A glutamate on a strand of the target, a DUF2188 domain-containing protein from Caulobacter, lay where the two chains of the starting antibody Fv met. VL paired it with an arginine, while VH hydrogen-bonded to the backbone of the glycine beside it.

Target sequence: MRNVFVVSPFDGGWCVKVASTGEVLFFDTGGQAERRARALASEARATFGEAEVWIHDAAGRLVGRWVDDRYEIVADPGEAVAA

Starting design: VH: EVQLVESGGGLVQPGGSLRLSCAASGFTFSDGASNWVRQAPGKGLEWVGEIKDLSPIITTHYAESVKGRFTISRDDSKNSLYLQMNSLKTEDTAVYYCARNIYILDSSGRPLEREYPWGQGTTVTVSS VL: DIVMTQTPLSLSVTPGQPASISCKSSQSIPNLPGLGIFNWVLQKPGQSPQRLIYEASNRDSGVPDRFSGSGSGTDFTLKISRVEAEDVGVYYCMQRWYLLTFGQGTKLEIK

Structure prediction before any mutation:
């Protein structure tokens, strides 16, 4: 799955990890990271018809994801994203 | 100042093994993706494989022509990327480059736009 | 895999004349601002490859303005408005949206 943008805490701040390219973008806050990730996903969705943003909390647990502009709460916090 | 230096190439017989190294300076192999790319004599650039660290998940992917024979690994304590090549064939003869996405942080710790550095490469010759 | 197909594979150009290189991808390449997903790379004789154009149309630092890139989706073009002797080498398009794949290369020579 390559159209995924992962928002997670990273060493004193937050980052967006781009699953397709392996790039890591750094931000001061989770809100900044999430906004950037959603913008990137919107552009990717325009090209491929689908994209997701995976949201982790400050403890690094997966707590939700944006799928086609709809936010889904992960039923079991900490569920791995790699499936 | 940012450099990648490939080493470990040489002459080897078909069926032999070599381990290539890529040492980084001016930056660290961190979260992200690193790649091996090769160029056979007189030919174009060919992707060999990647190691991608999306913490906590580390994945590898390989070109079909090398799958099962080549293994990419990373040693963060030595700031080095490795390519273990087994069961070498004459078609593996090439200059091997390591390549990666680099980000350079500004004074506030934010990524700047960046170049993809290429080292000088290391030459592998597979012949009897 | 995303296959990148370059045309032509070889160019012989009189100095001062324009050159144009086409790259077509087997799948659409997204345009994600701030990410260098589609690039043009130049390998001069005896040298390692170096990036020339990033994000399809942005010149890298130190690249003369006679080089221009354009295109989106599956069709990309590199143009040199006036070829000079220093422009000789092999030009590759590349993408890194899914894995890292290159075009076959276009060898530019001076006539």
């Amino acid at each position: 799955m390559r159209n995924v943008f992962v928002v997670s805490p990273f060493d004193g701040g937050w980052c967006v990890k781009v699953a397709s390219t392996g790039e890591v973008l750094f931000f001061d806050t989770g809100g900044q990271a999430e906004r950037r990730a959603r913008a990137l996903a919107s552009e990717a969705r325009a090209t491929f018809g689908e994209a997701e943003v995976w949201i982790h909390d400050a403890a690094g647990r997966l707590v939700g994801r944006w799928v086609d502009d709809r936010y889904e709460i992960v039923a079991d916090p900490g569920e791995a994203v790699a499936a | 100042e940012v450099q990648l230096v490939e080493s470990g190439g040489g002459l080897v017989q078909p069926g032999g093994s070599l381990r290539l190294s890529c040492a980084a300076s001016g930056f660290t192999f961190s979260d992200g993706a690193s790649n091996w790319v090769r160029q056979a004599p007189g030919k174009g650039l060919e992707w060999v494989g990647e190691i991608k660290d999306l913490s906590p998940i580390i994945t590898t992917h390989y070109a079909e022509s090398v799958k099962g024979r080549f293994t990419i690994s990373r040693d963060d304590s030595k700031n080095s990327l490795y390519l273990q090549m087994n069961s070498l064939k004459t078609e593996d003869t090439a200059v091997y480059y390591c390549a990666r996405n680099i980000y350079i942080l500004d004074s506030s710790g934010r990524p700047l736009e960046r170049e993809y550095p290429w080292g000088q490469g290391t030459t592998v010759t597979v012949s009897s | 895999d995303i296959v990148m197909t370059q045309t032509p594979l070889s160019l012989s150009v009189t100095p001062g004349q324009p050159a144009s290189i086409s790259c077509k991808s087997s799948q659409s390449i997204p345009n994600l601002p701030g990410l260098g997903i589609f690039n043009w790379v130049l390998q001069k004789p005896g040298q390692s490859p170096q990036r020339l154009i990033y994000e399809a149309s942005n010149r890298d630092s130190g690249v003369p303005d006679r080089f221009s890139g354009s295109g989106s989706g599956t069709d990309f073009t590199l143009k040199i408005s006036r070829v000079e002797a220093e422009d000789v080498g092999v030009y590759y398009c590349m993408q890194r949206w899914y894995l890292l794949t290159f075009g076959q290369g276009t060898k530019l020579e001076i006539k």

All structures and changes in binding described here were predicted, and none was measured. Positions are numbered sequentially along each chain, not by an antibody scheme. Binder residues are marked VH or VL, and unmarked residues belong to the target.

The first variant combined VH L to E at position 54 with VH I to W at position 57, both in CDR-H2, and the calculation strongly disfavored it against the starting design. VH L54 had rested on K17 and A19, while VH I57 had no lasting contact. The variant could not be placed reliably on the target, so its contacts offered no explanation.

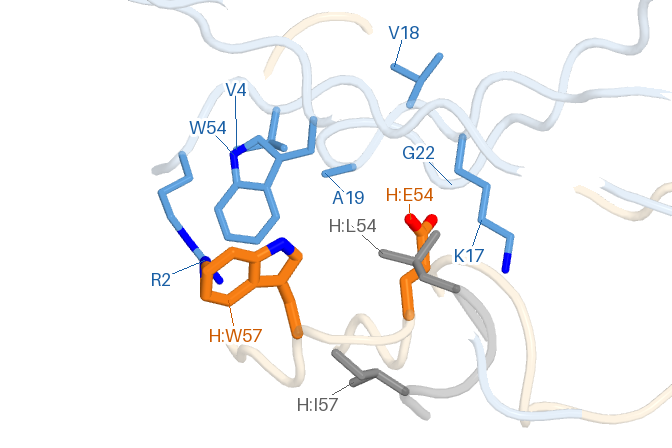
VH L to E at position 54 and I to W at position 57 near K17 and A19, with old side chains gray, new ones orange and target residues blue. Only one of the repeated predictions is pictured each time, with dashes for its possible hydrogen bonds; the text follows the consensus of the predictions, so the two can differ.

With VH D to N at position 31 and VL L to G at position 99, the predicted effect was large and positive. In CDR-H1, VH N31 stayed against F10 but gave up the aspartate's salt bridge to K17. In CDR-L3, VL G99 grazed R2, where the leucine had made no steady contact, and nearby VL R96 gained packing on T21. Glycine may have let that loop settle, though neither mutation was tested alone. Both were carried forward in the running best.

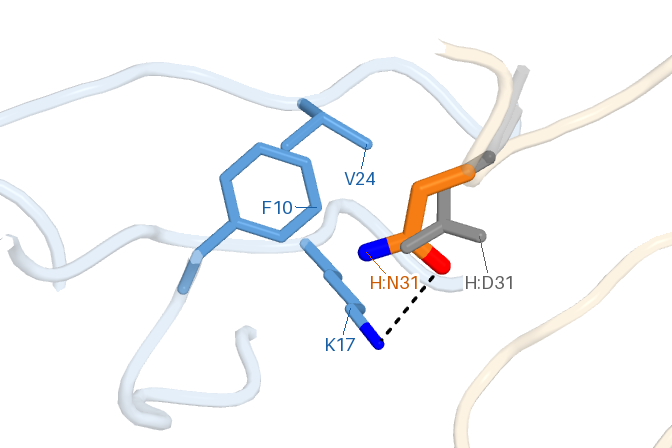
VH D to N at position 31, with F10, K17 and V24.

VH Y to F at position 103, paired with VL G to Q at position 99, was disfavored by the calculation. VH Y103 in CDR-H3 had lain against V24 and F26, whereas the phenylalanine sat against E23, suggesting that the hydroxyl helped position the ring. VL Q99 only brushed R2, as the glycine had.

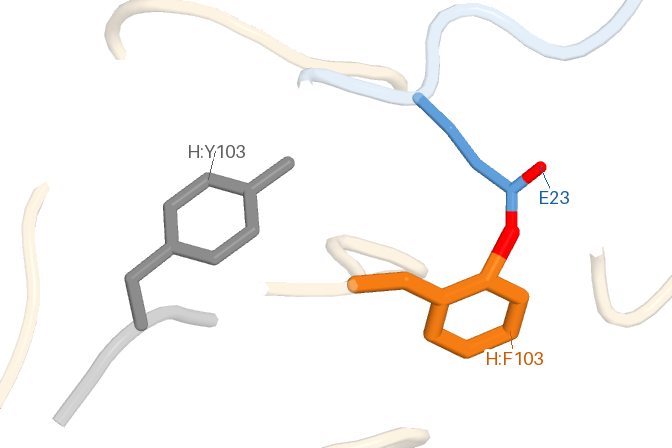
VH Y to F at position 103 beside E23, with the old binder laid onto the new pose.

The calculation strongly disfavored VH S to F at position 55 together with VL W to Y at position 97. VL W97 in CDR-L3 had covered S20, T21 and F48, with backbone hydrogen bonds to R2 and S20. Tyrosine kept much of this and added a bond to N3, but lost the S20 bond and the T21 packing, perhaps because its ring was smaller. VH F55 added bulk while only skimming K17, so either mutation could have been responsible.

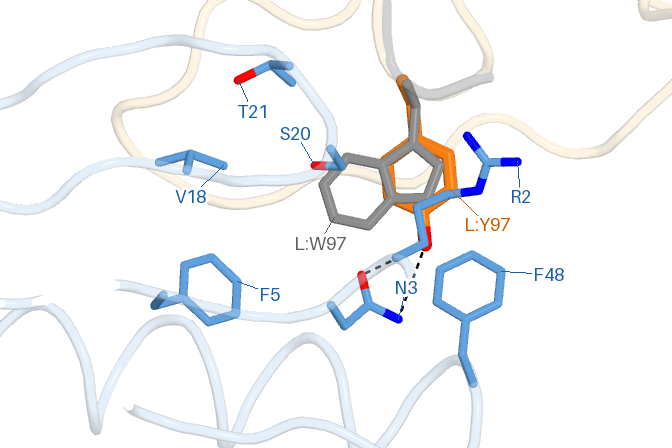
VL W to Y at position 97 among R2, N3, S20, T21 and F48.

Next came VH A to T at position 33 and VH N to Y at position 101, with a negative predicted effect. VH T33 preserved the alanine's packing and backbone pairing with G22, and VH Y101 leaned on E23, which the asparagine had hardly reached. These contacts did not explain the decline.

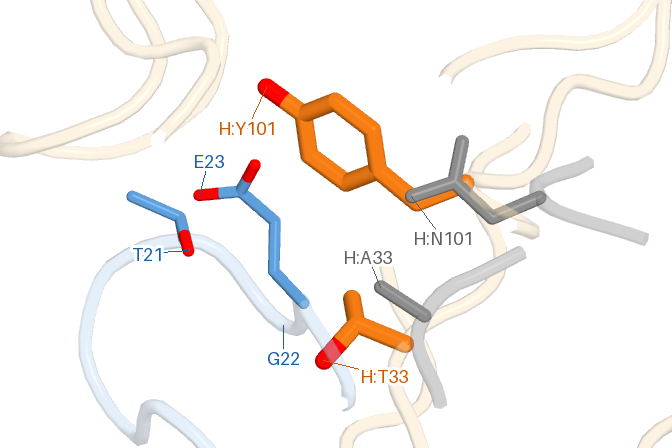
VH A to T at position 33 and N to Y at position 101, with T21, G22 and E23.

A variant with VH L to Y at position 54 and VL Y to F at position 98 was disfavored by the calculation. VH Y54 added K17 to the leucine's contact with A19. VL F98 settled on F48, where the tyrosine had lightly touched both R2 and F48. More packing was evidently not enough.

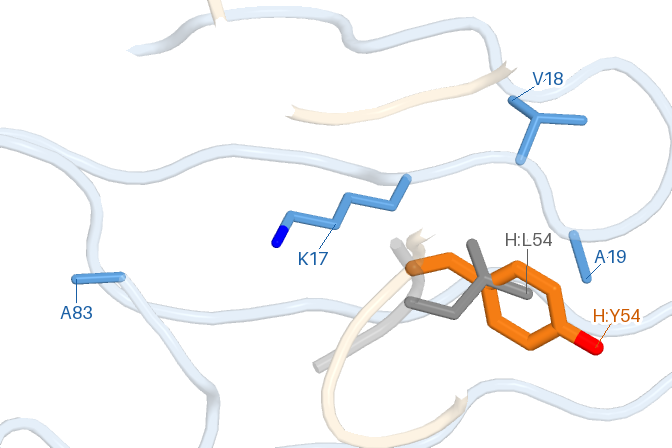
VH L to Y at position 54 near K17, V18, A19 and A83.

For VH N to D at position 31 with VH S to G at position 55, the predicted effect was about neutral, and the running best was retained. The restored VH D31 left F10 and grazed V24, VH G55 kept a faint contact with K17, and VL R96 lost its salt bridge to E23. That the reversion cost so little hinted that VL G99 lay behind the earlier gain, although the accompanying mutation left this uncertain.

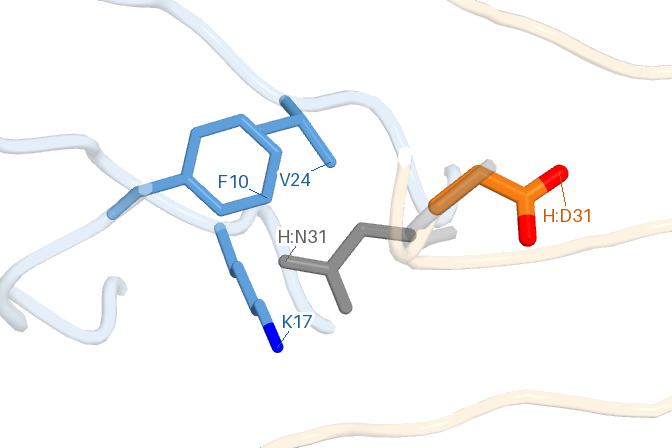
VH N to D at position 31, with F10, K17 and V24.

On its own, VL G to R at position 34 had a negative predicted effect. This CDR-L1 glycine had sat lightly against E23, L25 and R36, and the arginine brought a positive charge close to R36. Repulsion was a likely cause, possibly along with the loss of glycine's backbone freedom.

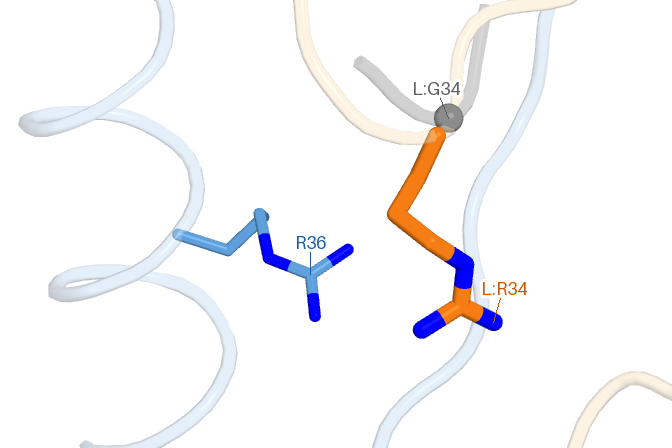
VL G to R at position 34 beside R36.

The calculation disfavored VH A to L at position 33 combined with VH D to E at position 53. VH L33 still touched G22 but lost the backbone hydrogen bond to it, and VH E53 lost the aspartate's slight contact with K17. The larger leucine may have held the two backbones apart.

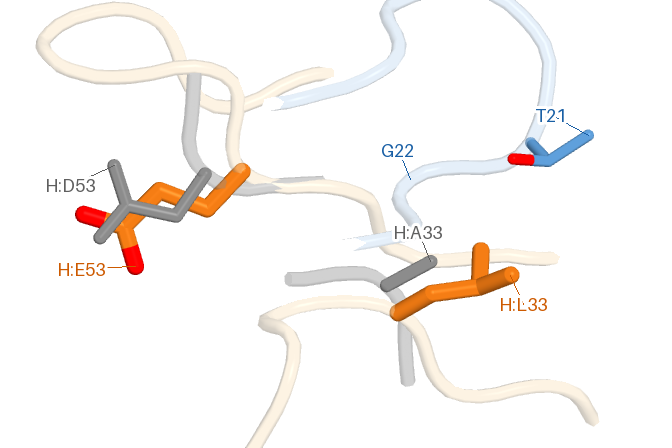
VH A to L at position 33 and D to E at position 53, with T21 and G22.

The single mutation VH N to D at position 101 was favored by the calculation and joined the running best. Where the asparagine had scarcely met E23, the aspartate put a like charge near it, normally a penalty. However, VH R114 gained a salt bridge to E23, VH E113 was no longer close to that glutamate, and VH Y103 gained a hydrogen bond to the V24 backbone. The aspartate plausibly rearranged CDR-H3 enough to outweigh both the repulsion and the lost packing of VH A33 on G22.

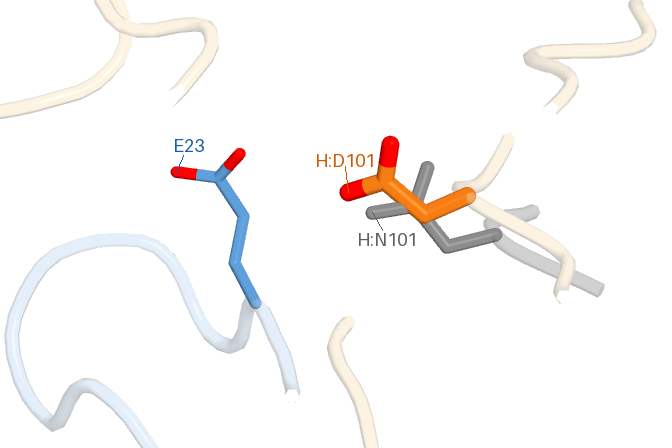
VH N to D at position 101 beside E23.

VL G to P at position 36 and VL Y to R at position 98 together had a large negative predicted effect. VL G36 had made a backbone hydrogen bond to E23, which was lost with proline, a residue with no amide hydrogen. VL Y98, by then packed against R2 and F48, gave way to a positive charge against R2. Either change could have accounted for the result.

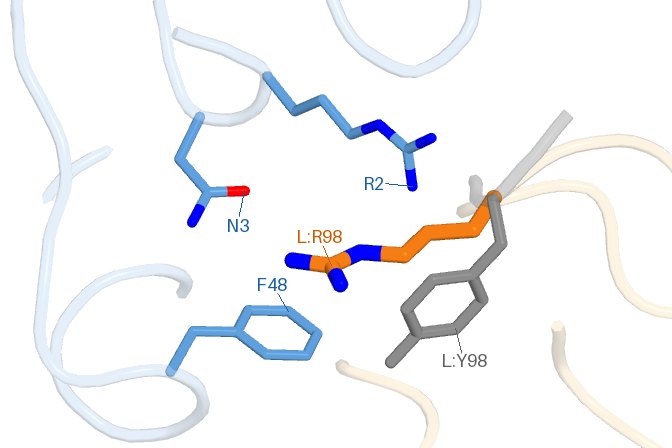
VL Y to R at position 98, with R2, N3 and F48.

VH D to P at position 101 was strongly disfavored by the calculation. Proline removed the like charge near E23 but made no stable contact with the target. The contacts did not explain so large a loss, which may have come from strain in the loop.

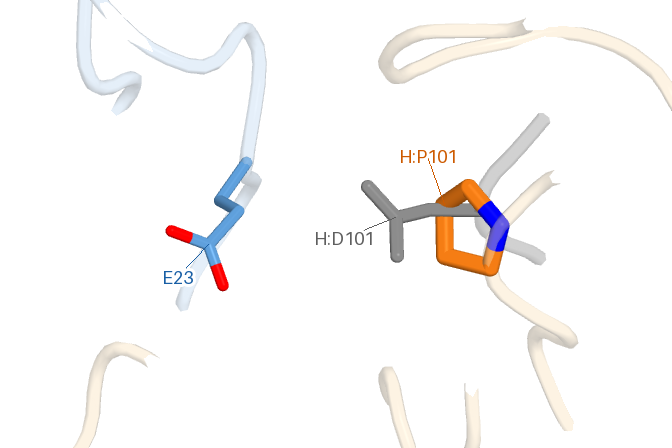
VH D to P at position 101 beside E23.

For VL I to D at position 37, the predicted effect was strongly negative. The isoleucine had just reached T21 and E23. The aspartate set a negative charge near E23, and VL W97 and VL Y98 both lost their packing on R2. Unlike VH D101, this acid brought no new bonds to offset the probable repulsion.

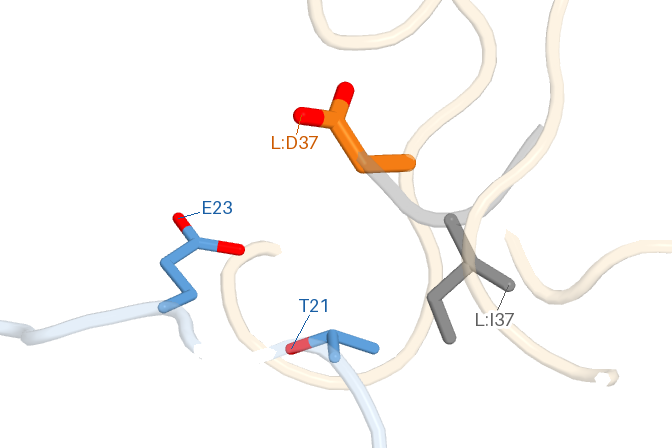
VL I to D at position 37, with T21 and E23.

Combining VH I to M at position 57 with VL W to D at position 97 gave a large negative predicted effect. VH M57 lost the isoleucine's contacts with A82 and A83. VL D97 hydrogen-bonded to S20 but lacked the tryptophan's packing on R2, S20 and F48, and the salt bridge from VL R96 to E23 also went. Like the tyrosine variant, this suggested a need for the large indole ring without isolating it.

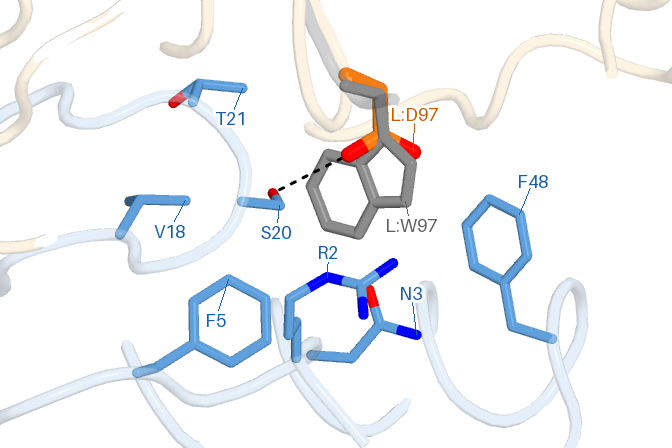
VL W to D at position 97 among R2, S20, T21 and F48.

VH A to S at position 33 with VL R to K at position 96 was disfavored by the calculation. VH S33 regained the packing and backbone bond to G22 that the alanine had by then lost. VL K96 kept the salt bridge to E23, but not the arginine's packing on it or its hydrogen bond to the T21 backbone. Arginine's broader charged group may have served both neighbors better, though VH Y103 also lost its bond to V24.

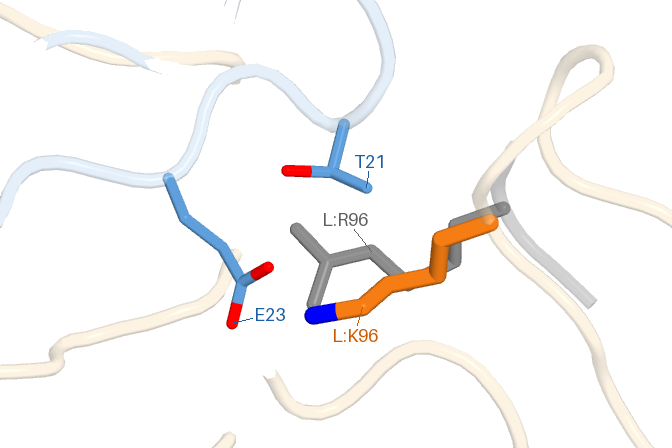
VL R to K at position 96, with T21 and E23.

The best design overall carried VH D to N at position 31, VH N to D at position 101 and VL L to G at position 99. The calculation strongly favored it over the start, and its interface was predicted with moderate confidence.

Final design: VH: EVQLVESGGGLVQPGGSLRLSCAASGFTFSNGASNWVRQAPGKGLEWVGEIKDLSPIITTHYAESVKGRFTISRDDSKNSLYLQMNSLKTEDTAVYYCARDIYILDSSGRPLEREYPWGQGTTVTVSS VL: DIVMTQTPLSLSVTPGQPASISCKSSQSIPNLPGLGIFNWVLQKPGQSPQRLIYEASNRDSGVPDRFSGSGSGTDFTLKISRVEAEDVGVYYCMQRWYGLTFGQGTKLEIK

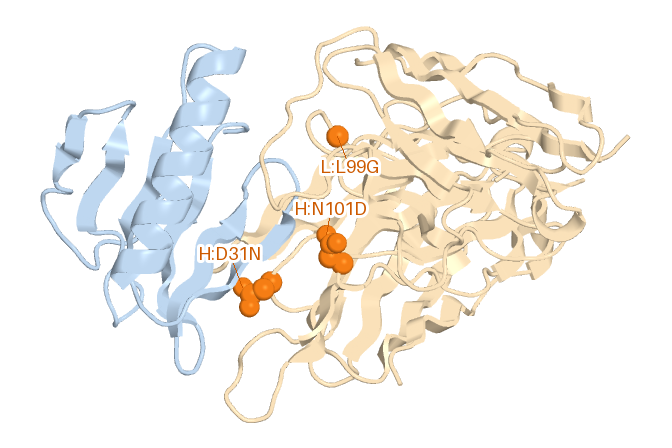
The final complex, with the target pale blue, the binder pale orange and side chains that differ from the start as orange spheres.

The predictions favored a binder that gripped the stretch from A19 to F26 with hydrogen bonds to its backbone, from VH K52, VH Y103 and VL R96, and met E23 with arginines at VL 96 and VH 114. Nonpolar packing surrounded this center, with VL W97 and VL Y98 against R2 and F48, VH Y103 on F26, VH L54 on A19 and the unvaried VL L35 on V18 and L25. Aspartate at VH 101 was the only gain traced to one mutation. The favored design had small residues at VH 33 and VL 34, 36 and 99, although most of that evidence came from paired mutations. The predictions argued against positive charge beside R2 or R36, an acid at VL 37, proline at VH 101 or VL 36, and smaller replacements for VL W97.